The target was the transposase IS110-like N-terminal domain-containing protein of *Bacteroides zoogleoformans*.

Target sequence: MIMAKKAKKIKTNKGIKLEVVNPNAAGIDVSSREMQVCVPEDRDGDNNRCFGTFTEDLHLISDWLKTCGITSVAMESTGVYWVQLYMRLEEDGFDVLLVNAKAIKNIGEKKTDKADAQWIMLLHSYGLLYNS

Starting nanobody (VHH), numbered sequentially rather than by an antibody scheme: QVKLEESGGGLVQAGRSLRLSCAASEHTFSDYMMGWFRQAPGKERESVAVIDKSGSRISYADSVKGRFTISRDNAKKTLYLQMNSLKPEDTAVYYCAALGAFGGNEASWGQGTQVTVSS

Modelled complex:
Amino acid sequence: MIMAKKAKKIKTNKGIKLEVVNPNAAGIDVSSREMQVCVPEDRDGDNNRCFGTFTEDLHLISDWLKTCGITSVAMESTGVYWVQLYMRLEEDGFDVLLVNAKAIKNIGEKKTDKADAQWIMLLHSYGLLYNS
Amino acid sequence: QVKLEESGGGLVQAGRSLRLSCAASEHTFSDYMMGWFRQAPGKERESVAVIDKSGSRISYADSVKGRFTISRDNAKKTLYLQMNSLKPEDTAVYYCAALGAFGGNEASWGQGTQVTVSS
Repeated sequence: MIMAKKAKKIKTNKGIKLEVVNPNAAGIDVSSREMQVCVPEDRDGDNNRCFGTFTEDLHLISDWLKTCGITSVAMESTGVYWVQLYMRLEEDGFDVLLVNAKAIKNIGEKKTDKADAQWIMLLHSYGLLYNS
Repeated sequence: QVKLEESGGGLVQAGRSLRLSCAASEHTFSDYMMGWFRQAPGKERESVAVIDKSGSRISYADSVKGRFTISRDNAKKTLYLQMNSLKPEDTAVYYCAALGAFGGNEASWGQGTQVTVSS
């Protein structure tokens, strides 16, 4: 059972108080061939990485997220390719939010996986995504 | 330091429209993801709409989809929120925010502008 409310952290102290809801957030764009994983830029100089889809890759993703201090992950739930990664991350103690693709409005045509992963991460960081 | 100033709030009748503006003082405006947030009395602040630095990606709260439109003009360093078909439950202080260039840390906020929708 995963709580609907995610961990909150209040960071700003200028003007009107607002919180970064998930300061240790990552975003993941999932496909049949690869997983694009984005963490905040201050966690790794190579913060937006592509991984394969085999079991070993799922462990590599989890280990890297732990190294970056990530505690909360948002990923796209379109299709079925997300399921194995979701289960791995849940087992490893991450707070995982599934995002319906329709909840993310894209105005441009085809997009790179890096840009999509980054957008998901930013939305999650500020609490702008809801569980589907 | 990004200084943000909201304008365009006021009292409007339900079903009418209002357009909010947020002016930034810095030419680095185009480096920021921007957003509109609101806080009604006694409630937690909630996101209304966010837009990436180029304007190519937008996300809306479900409660405002189809009624509100966020846009930005990077040349004028201005963020907009067009609010159509206003409802009493849209009554709140509306805040403009410049969200960090990298994930999740510090945001710059305006002082807010009151929007009151009467039935």

All structures described here, and every gain, loss or absence of change, were computed rather than measured.

## Variant 1: A101L

As a result of A101L, in CDR3, predicted affinity held. The starting binder could not be placed reliably on the target, and the larger hydrophobic side chain did not alter that. The starting design remained the running best.

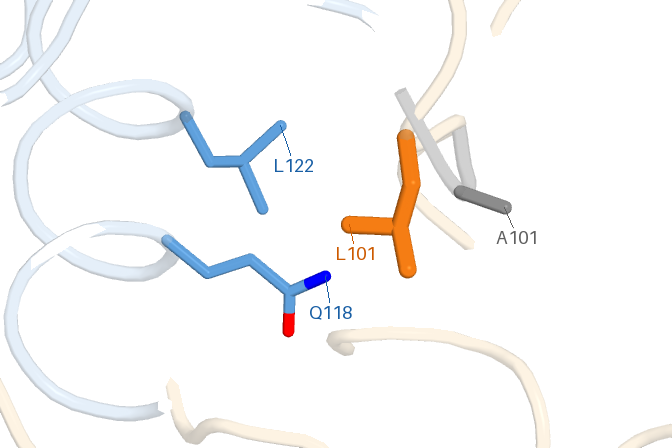
A101L near target Gln118 and Leu122, with the earlier binder overlaid on the new pose (old side chain gray, new one orange, target residues blue). Each close-up shows one of several predicted models, with close polar atoms joined by dashes; the discussion ignores those that don't recur across predictions.

## Variant 2: S59I

The S59I variant was predicted to bind better and became the running best. A defined pose emerged, in which Ile59 of CDR2 lay against Trp119 on a target helix. Unlike the small, polar serine, isoleucine offers a branched hydrocarbon surface to an indole ring, which plausibly gave the binder an anchor.

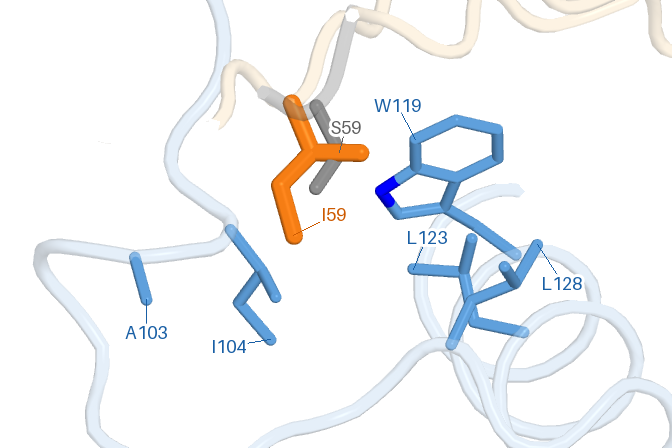
S59I with target Ile104, Trp119 and Leu123.

## Variant 3: A107Y

Carrying A107Y, the binder was predicted to be no different from the running best. Ala107 of CDR3 already touched Leu18 in a target loop. Tyrosine retained that contact, reached target Glu19 and hydrogen-bonded to the Leu18 backbone. These additions brought no evident benefit, and alanine was kept.

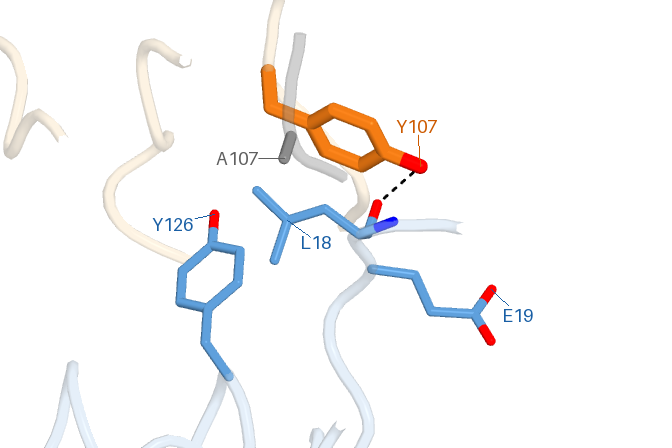
A107Y with target Leu18, Glu19 and Tyr126.

## Variant 4: S56D

Predicted affinity following S56D, with the running best as reference, was maintained. Ser56 of CDR2 had only grazed target Asn106 and Ile107, whereas Asp56 formed main-chain hydrogen bonds with Ile107 and Gly108 and rested against the latter. Binder Glu106 also gained a salt bridge to target Lys17. The contacts did not explain the lack of improvement, and the substitution was set aside.

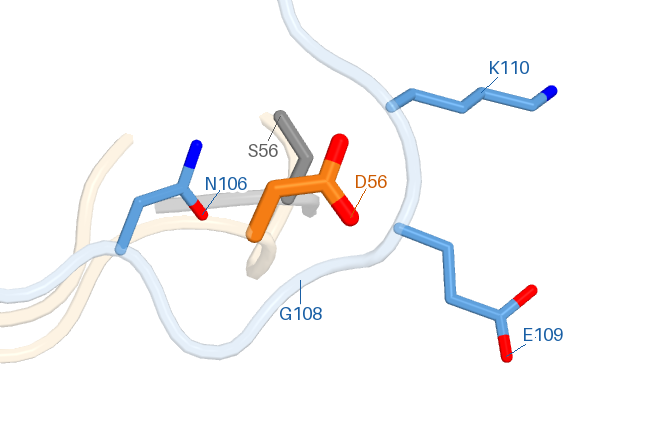
S56D with target Asn106, Gly108 and Lys110.

## Variant 5: I59A

The computed affinity conferred by I59A trailed that of the running best. Ile59 had rested on target Trp119, and with alanine in its place the pose became uncertain again. Since neither serine nor alanine sufficed, the position appeared to need nonpolar bulk beyond a methyl group. Ile59 stayed.

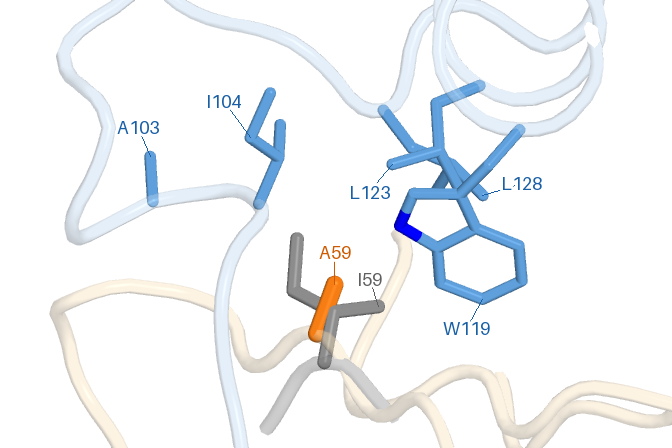
I59A with target Ile104, Trp119 and Leu123.

## Variant 6: R57K and F102I

As a result of R57K and F102I, predicted affinity was unchanged. In CDR2, Lys57 preserved the arginine's salt bridge to target Asp116 and its contacts with Ala115 and Trp119, adding a hydrogen bond to Asn106. Both residues end a long aliphatic stem with a positive charge, which may explain the tolerance. In CDR3, Phe102 had touched target Glu41, while Ile102 met Pro40, Leu122 and Tyr126. Neither substitution was retained.

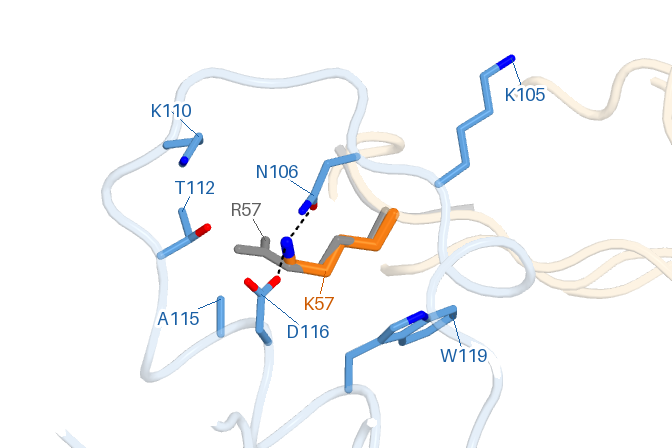
R57K with target Asn106, Ala115, Asp116 and Trp119.

## Variant 7: F102V

The F102V variant brought neither gain nor loss in the predictions and was not kept. Valine touched target Glu41 as phenylalanine had, suggesting that the ring contributed little in this pose. Binder Glu106 gained a salt bridge to target Lys17 and binder Trp109 a hydrogen bond to the target's Ile16 backbone, while framework Phe37 lost contact with target Leu18.

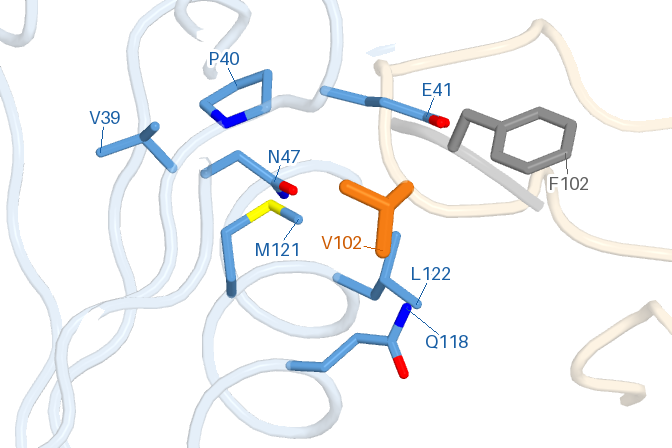
F102V with target Pro40, Glu41 and Leu122.

## Variant 8: G103A

Carrying G103A, the binder was expected to match the running best. Gly103 of CDR3 had no persistent partner, and the added methyl group reached target Pro40 and Met121. Binder Glu106 and Trp109 made the same gains as with F102V, but binder Leu99 parted from target Leu18. The changes may have offset one another, and glycine was retained.

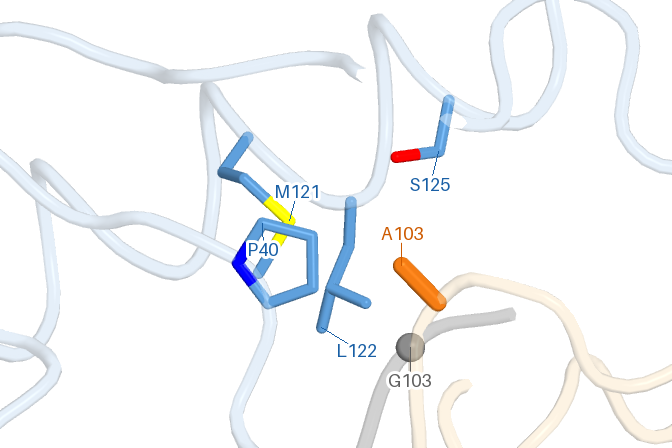
G103A with target Pro40 and Met121.

## Variant 9: R57V and A107F

Predicted affinity following R57V and A107F fell far below that of the running best, and both were discarded. No reliable pose remained. Valine could supply neither the charge that had paired Arg57 with target Asp116 nor its long reach across Ala115 and Trp119. Because position 107, beside target Leu18, had already tolerated tyrosine, R57V was the likelier cause, although it was not tested alone.

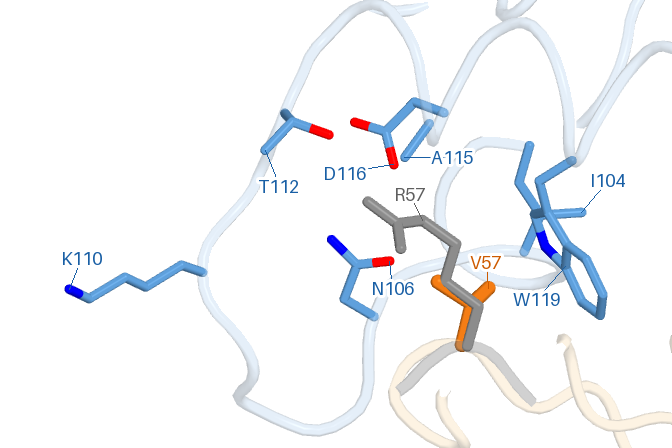
R57V, overlaid on the earlier pose, with target Ala115, Asp116 and Trp119.

## Variant 10: L99F and F102M

The computed affinity conferred by L99F and F102M far exceeded that of the running best, and both were carried forward. The pose shifted. Leu99 of CDR3 had touched target Leu18 and Tyr126; Phe99 kept both and added Leu128, as a broad ring might when spanning a hydrophobic patch. Met102 gave up the contact with target Glu41 and found no steady replacement. The contacts pointed to Phe99, but this variant could not separate the two effects.

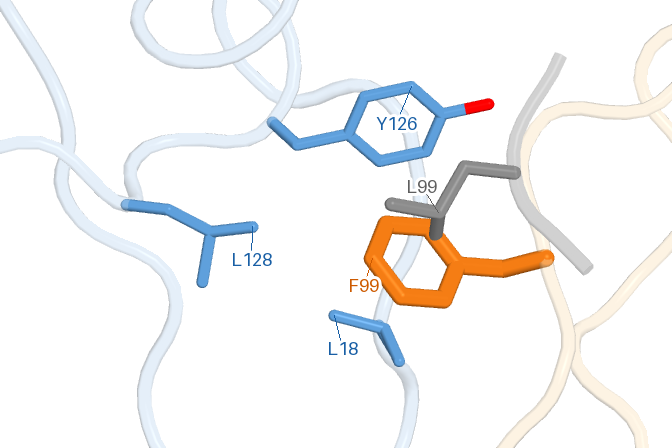
L99F with target Leu18, Tyr126 and Leu128.

## Variant 11: R57D and F99M

As a result of R57D and F99M, predicted affinity dropped sharply, and the pair was rejected. The binder no longer had a well-defined placement. Aspartate put a negative charge where Arg57 had paired with target Asp116 and lain along Lys111, Ala115 and Trp119. Methionine removed the ring that had spanned target Leu18, Tyr126 and Leu128. Either change could have been responsible.

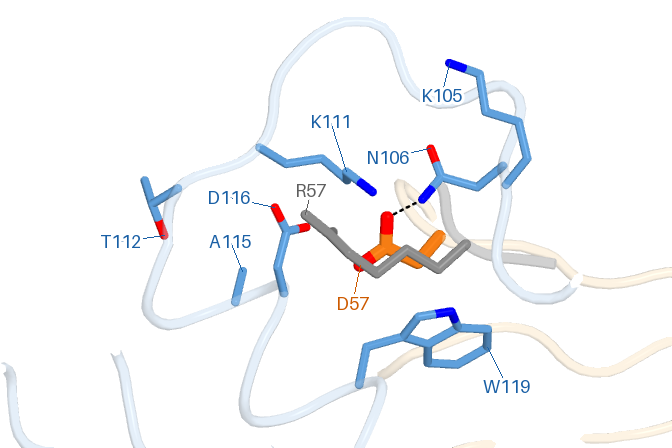
R57D with target Lys111, Asp116 and Trp119.

## Variant 12: V50D and D52L

The variant with V50D and D52L was predicted to bind far worse and was dropped. Both CDR2 residues had contacted target Trp119, with Val50 also touching Leu128, and the modelled pose became unreliable without them. Burying a carboxylate against these nonpolar side chains would probably be costly, though replacing Asp52 may also have disturbed the binder's loop.

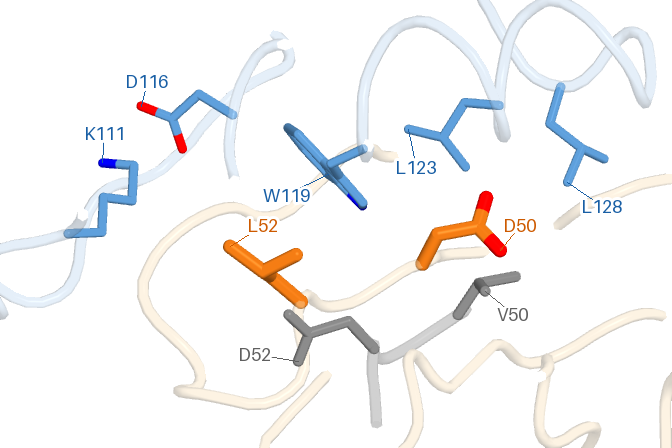
V50D and D52L with target Trp119, Leu123 and Leu128.

## Variant 13: S56D

Carrying S56D, now alongside Phe99 and Met102, the binder was predicted to be stronger than the running best, which it replaced. Ser56 already shared a main-chain hydrogen bond with target Ile107. Asp56 extended the bonding to Gly108 and lay against it, while binder Trp109 gained contact with target Lys17. As the bonds involved the backbone, aspartate may have acted through loop conformation. Its earlier neutrality suggested that the benefit depended on the surrounding pose.

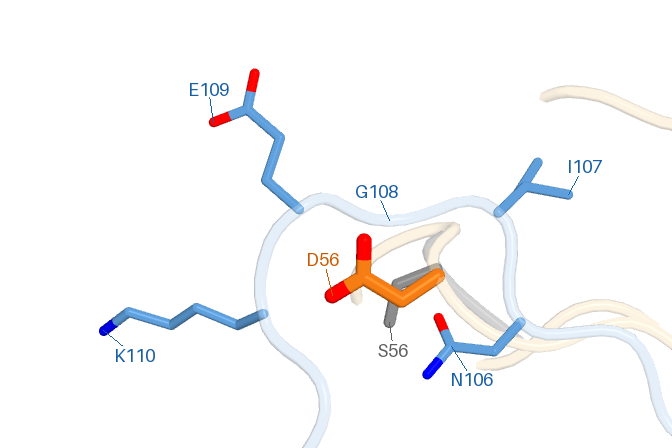
S56D with target Ile107, Gly108 and Lys110.

## Variant 14: I59R and F99M

Predicted affinity following I59R and F99M decreased greatly relative to the running best, and neither was kept. Arg59 exchanged the isoleucine's nonpolar contact with target Leu123 for a hydrogen bond to the Leu128 backbone. Met99 retained only Tyr126 of the ring's three target partners. New contacts from binder Phe37, Asn105 and Ala107 evidently did not compensate for weakening two hydrophobic sites at once.

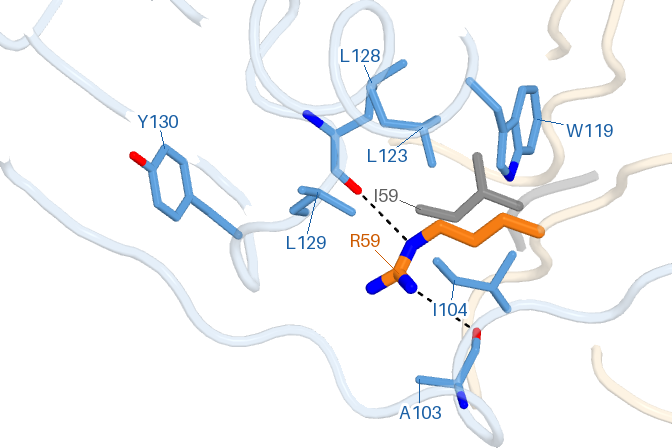
I59R with target Trp119, Leu123 and Leu128.

## Variant 15: V50M and R57F

The computed affinity conferred by V50M and R57F fell well short of that of the running best, so both were abandoned. The pose could not be established. Phenylalanine removed the salt bridge to target Asp116, and methionine may have crowded the site where Val50 had brushed target Trp119, Leu123 and Leu128. Every variant lacking a positive charge at position 57 had fared badly, though each carried a second substitution.

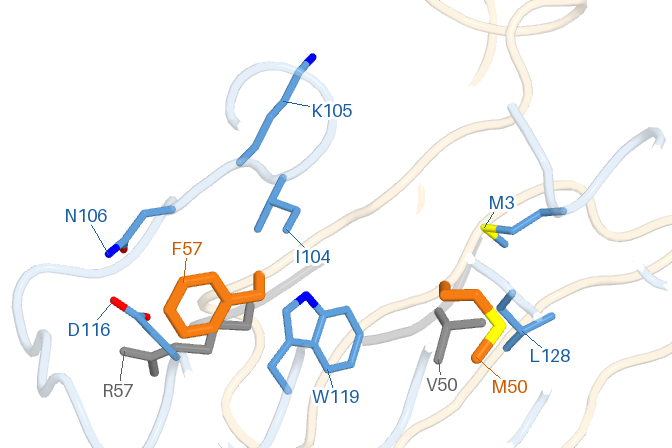
V50M and R57F with target Asp116, Trp119 and Leu128.

## Variant 16: I59T and G100Y

As a result of I59T and G100Y, predicted affinity declined steeply, and the running best stood. The smaller, more polar Thr59 only skimmed target Ala103, Trp119 and Leu123, where isoleucine had sat firmly against Leu123. In CDR3, Gly100 had lightly touched target Tyr126, and Tyr100 hydrogen-bonded to it through the backbone. Binder Phe37 and Glu106 gained contacts, while Trp109 lost one. Looser packing at position 59 fitted the earlier results, but losing glycine's flexibility may also have mattered.

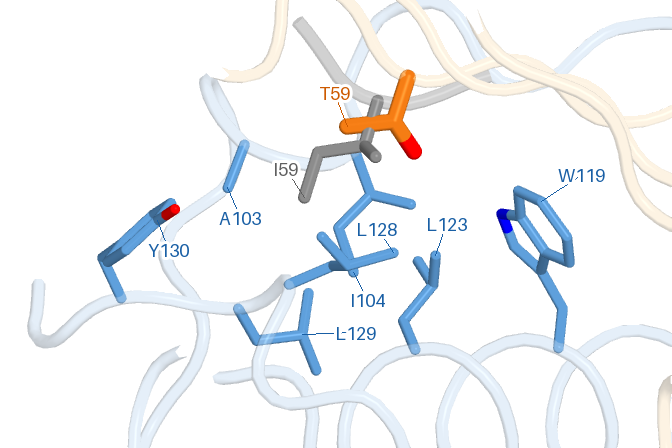
I59T with target Ala103, Trp119 and Leu123.

## Variant 17: F99L

The F99L variant was predicted to bind much less well and was not adopted. Leucine still touched target Leu18 and Tyr126 but did not reach Leu128. Binder Met102 gained contact with target Glu41, and binder Asn105 a backbone hydrogen bond to Tyr126, without repairing the loss. This reversion isolated position 99 and supported the inference that the ring drove much of the gain in variant 10.

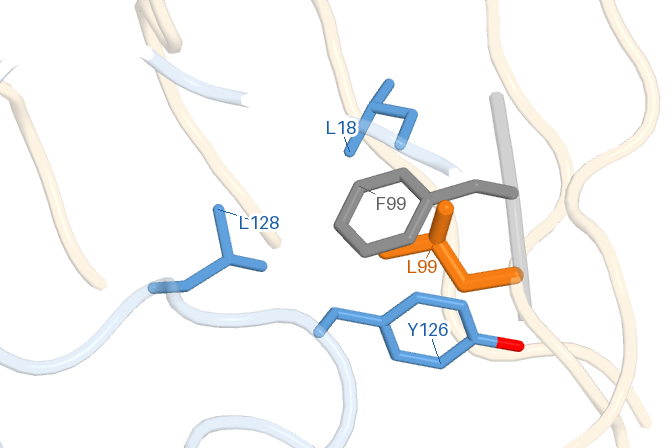
F99L with target Leu18, Tyr126 and Leu128.

## Variant 18: M102Y and A107G

Carrying M102Y and A107G, the binder was expected to be stronger than the running best, and both were retained. Where methionine had no steady partner, Tyr102 lay against target Val20, Pro40, Leu122 and Ser125, and its backbone hydrogen-bonded to Tyr126. Gly107 traded alanine's packing against target Leu18 for a main-chain hydrogen bond, perhaps by permitting a closer approach. Binder Ile59 and Tyr60 engaged target Ala103, and binder Ala97 reached Leu18, while binder Met33 and Trp109 lost contact with Leu122 and Lys17, respectively. Neither substitution could be credited alone.

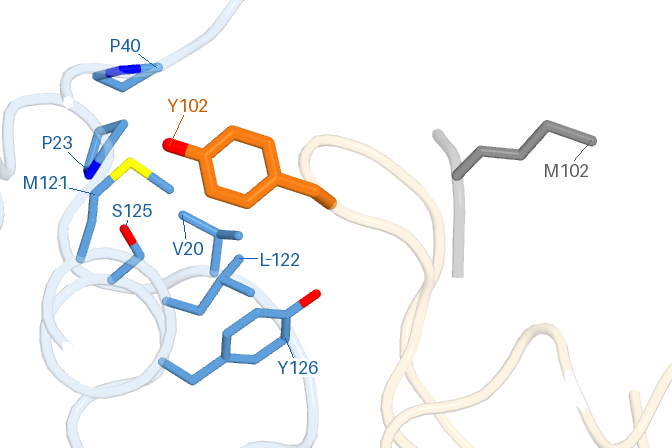
M102Y with target Val20, Pro40, Leu122 and Ser125, the earlier binder overlaid on the new pose.

## The resulting design and the target's preferences

The best design overall combined S56D, S59I, L99F, F102Y and A107G. It had a confidently modelled interface and was predicted to bind far better than the starting nanobody.

Final sequence: QVKLEESGGGLVQAGRSLRLSCAASEHTFSDYMMGWFRQAPGKERESVAVIDKSGDRIIYADSVKGRFTISRDNAKKTLYLQMNSLKPEDTAVYYCAAFGAYGGNEGSWGQGTQVTVSS

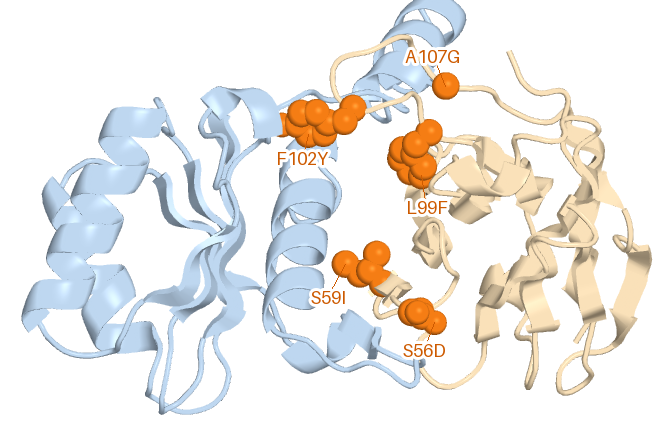
The final complex, with the target pale blue, the binder pale orange and side chains that differ from the start as orange spheres.

The predictions favored hydrophobic coverage of the target's Trp119–Tyr126 helical face and the nearby Leu18 and Leu128. The clearest preferences were for phenylalanine at binder position 99, spanning Leu18, Tyr126 and Leu128, and isoleucine at 59, which finally sat against Ala103, Ile104 and Leu123. Binder Met33, Val50 and Asp52 added coverage of this surface, while framework Phe37, Arg45 and Trp109 lay along the target's Ile16–Leu18 loop.

Polar contacts flanked this core. A long, positively charged side chain at binder position 57 appeared to suit target Asp116. Binder Asp56, Ile58 and Tyr60 formed main-chain bonds with target Ile107, Lys105 and Ala103, and binder Gly100 and Gly107 did so with Leu18. Tyrosine at 102 and glycine at 107 were favored as a pair.

The predictions argued against small or polar residues at 59 and aliphatic ones at 99. Less certainly, because the evidence came from paired substitutions, they disfavored removing the positive charge at 57 or placing a charged or longer residue at 50. Additional contacts alone were a poor guide, since several variants gained them with no predicted benefit.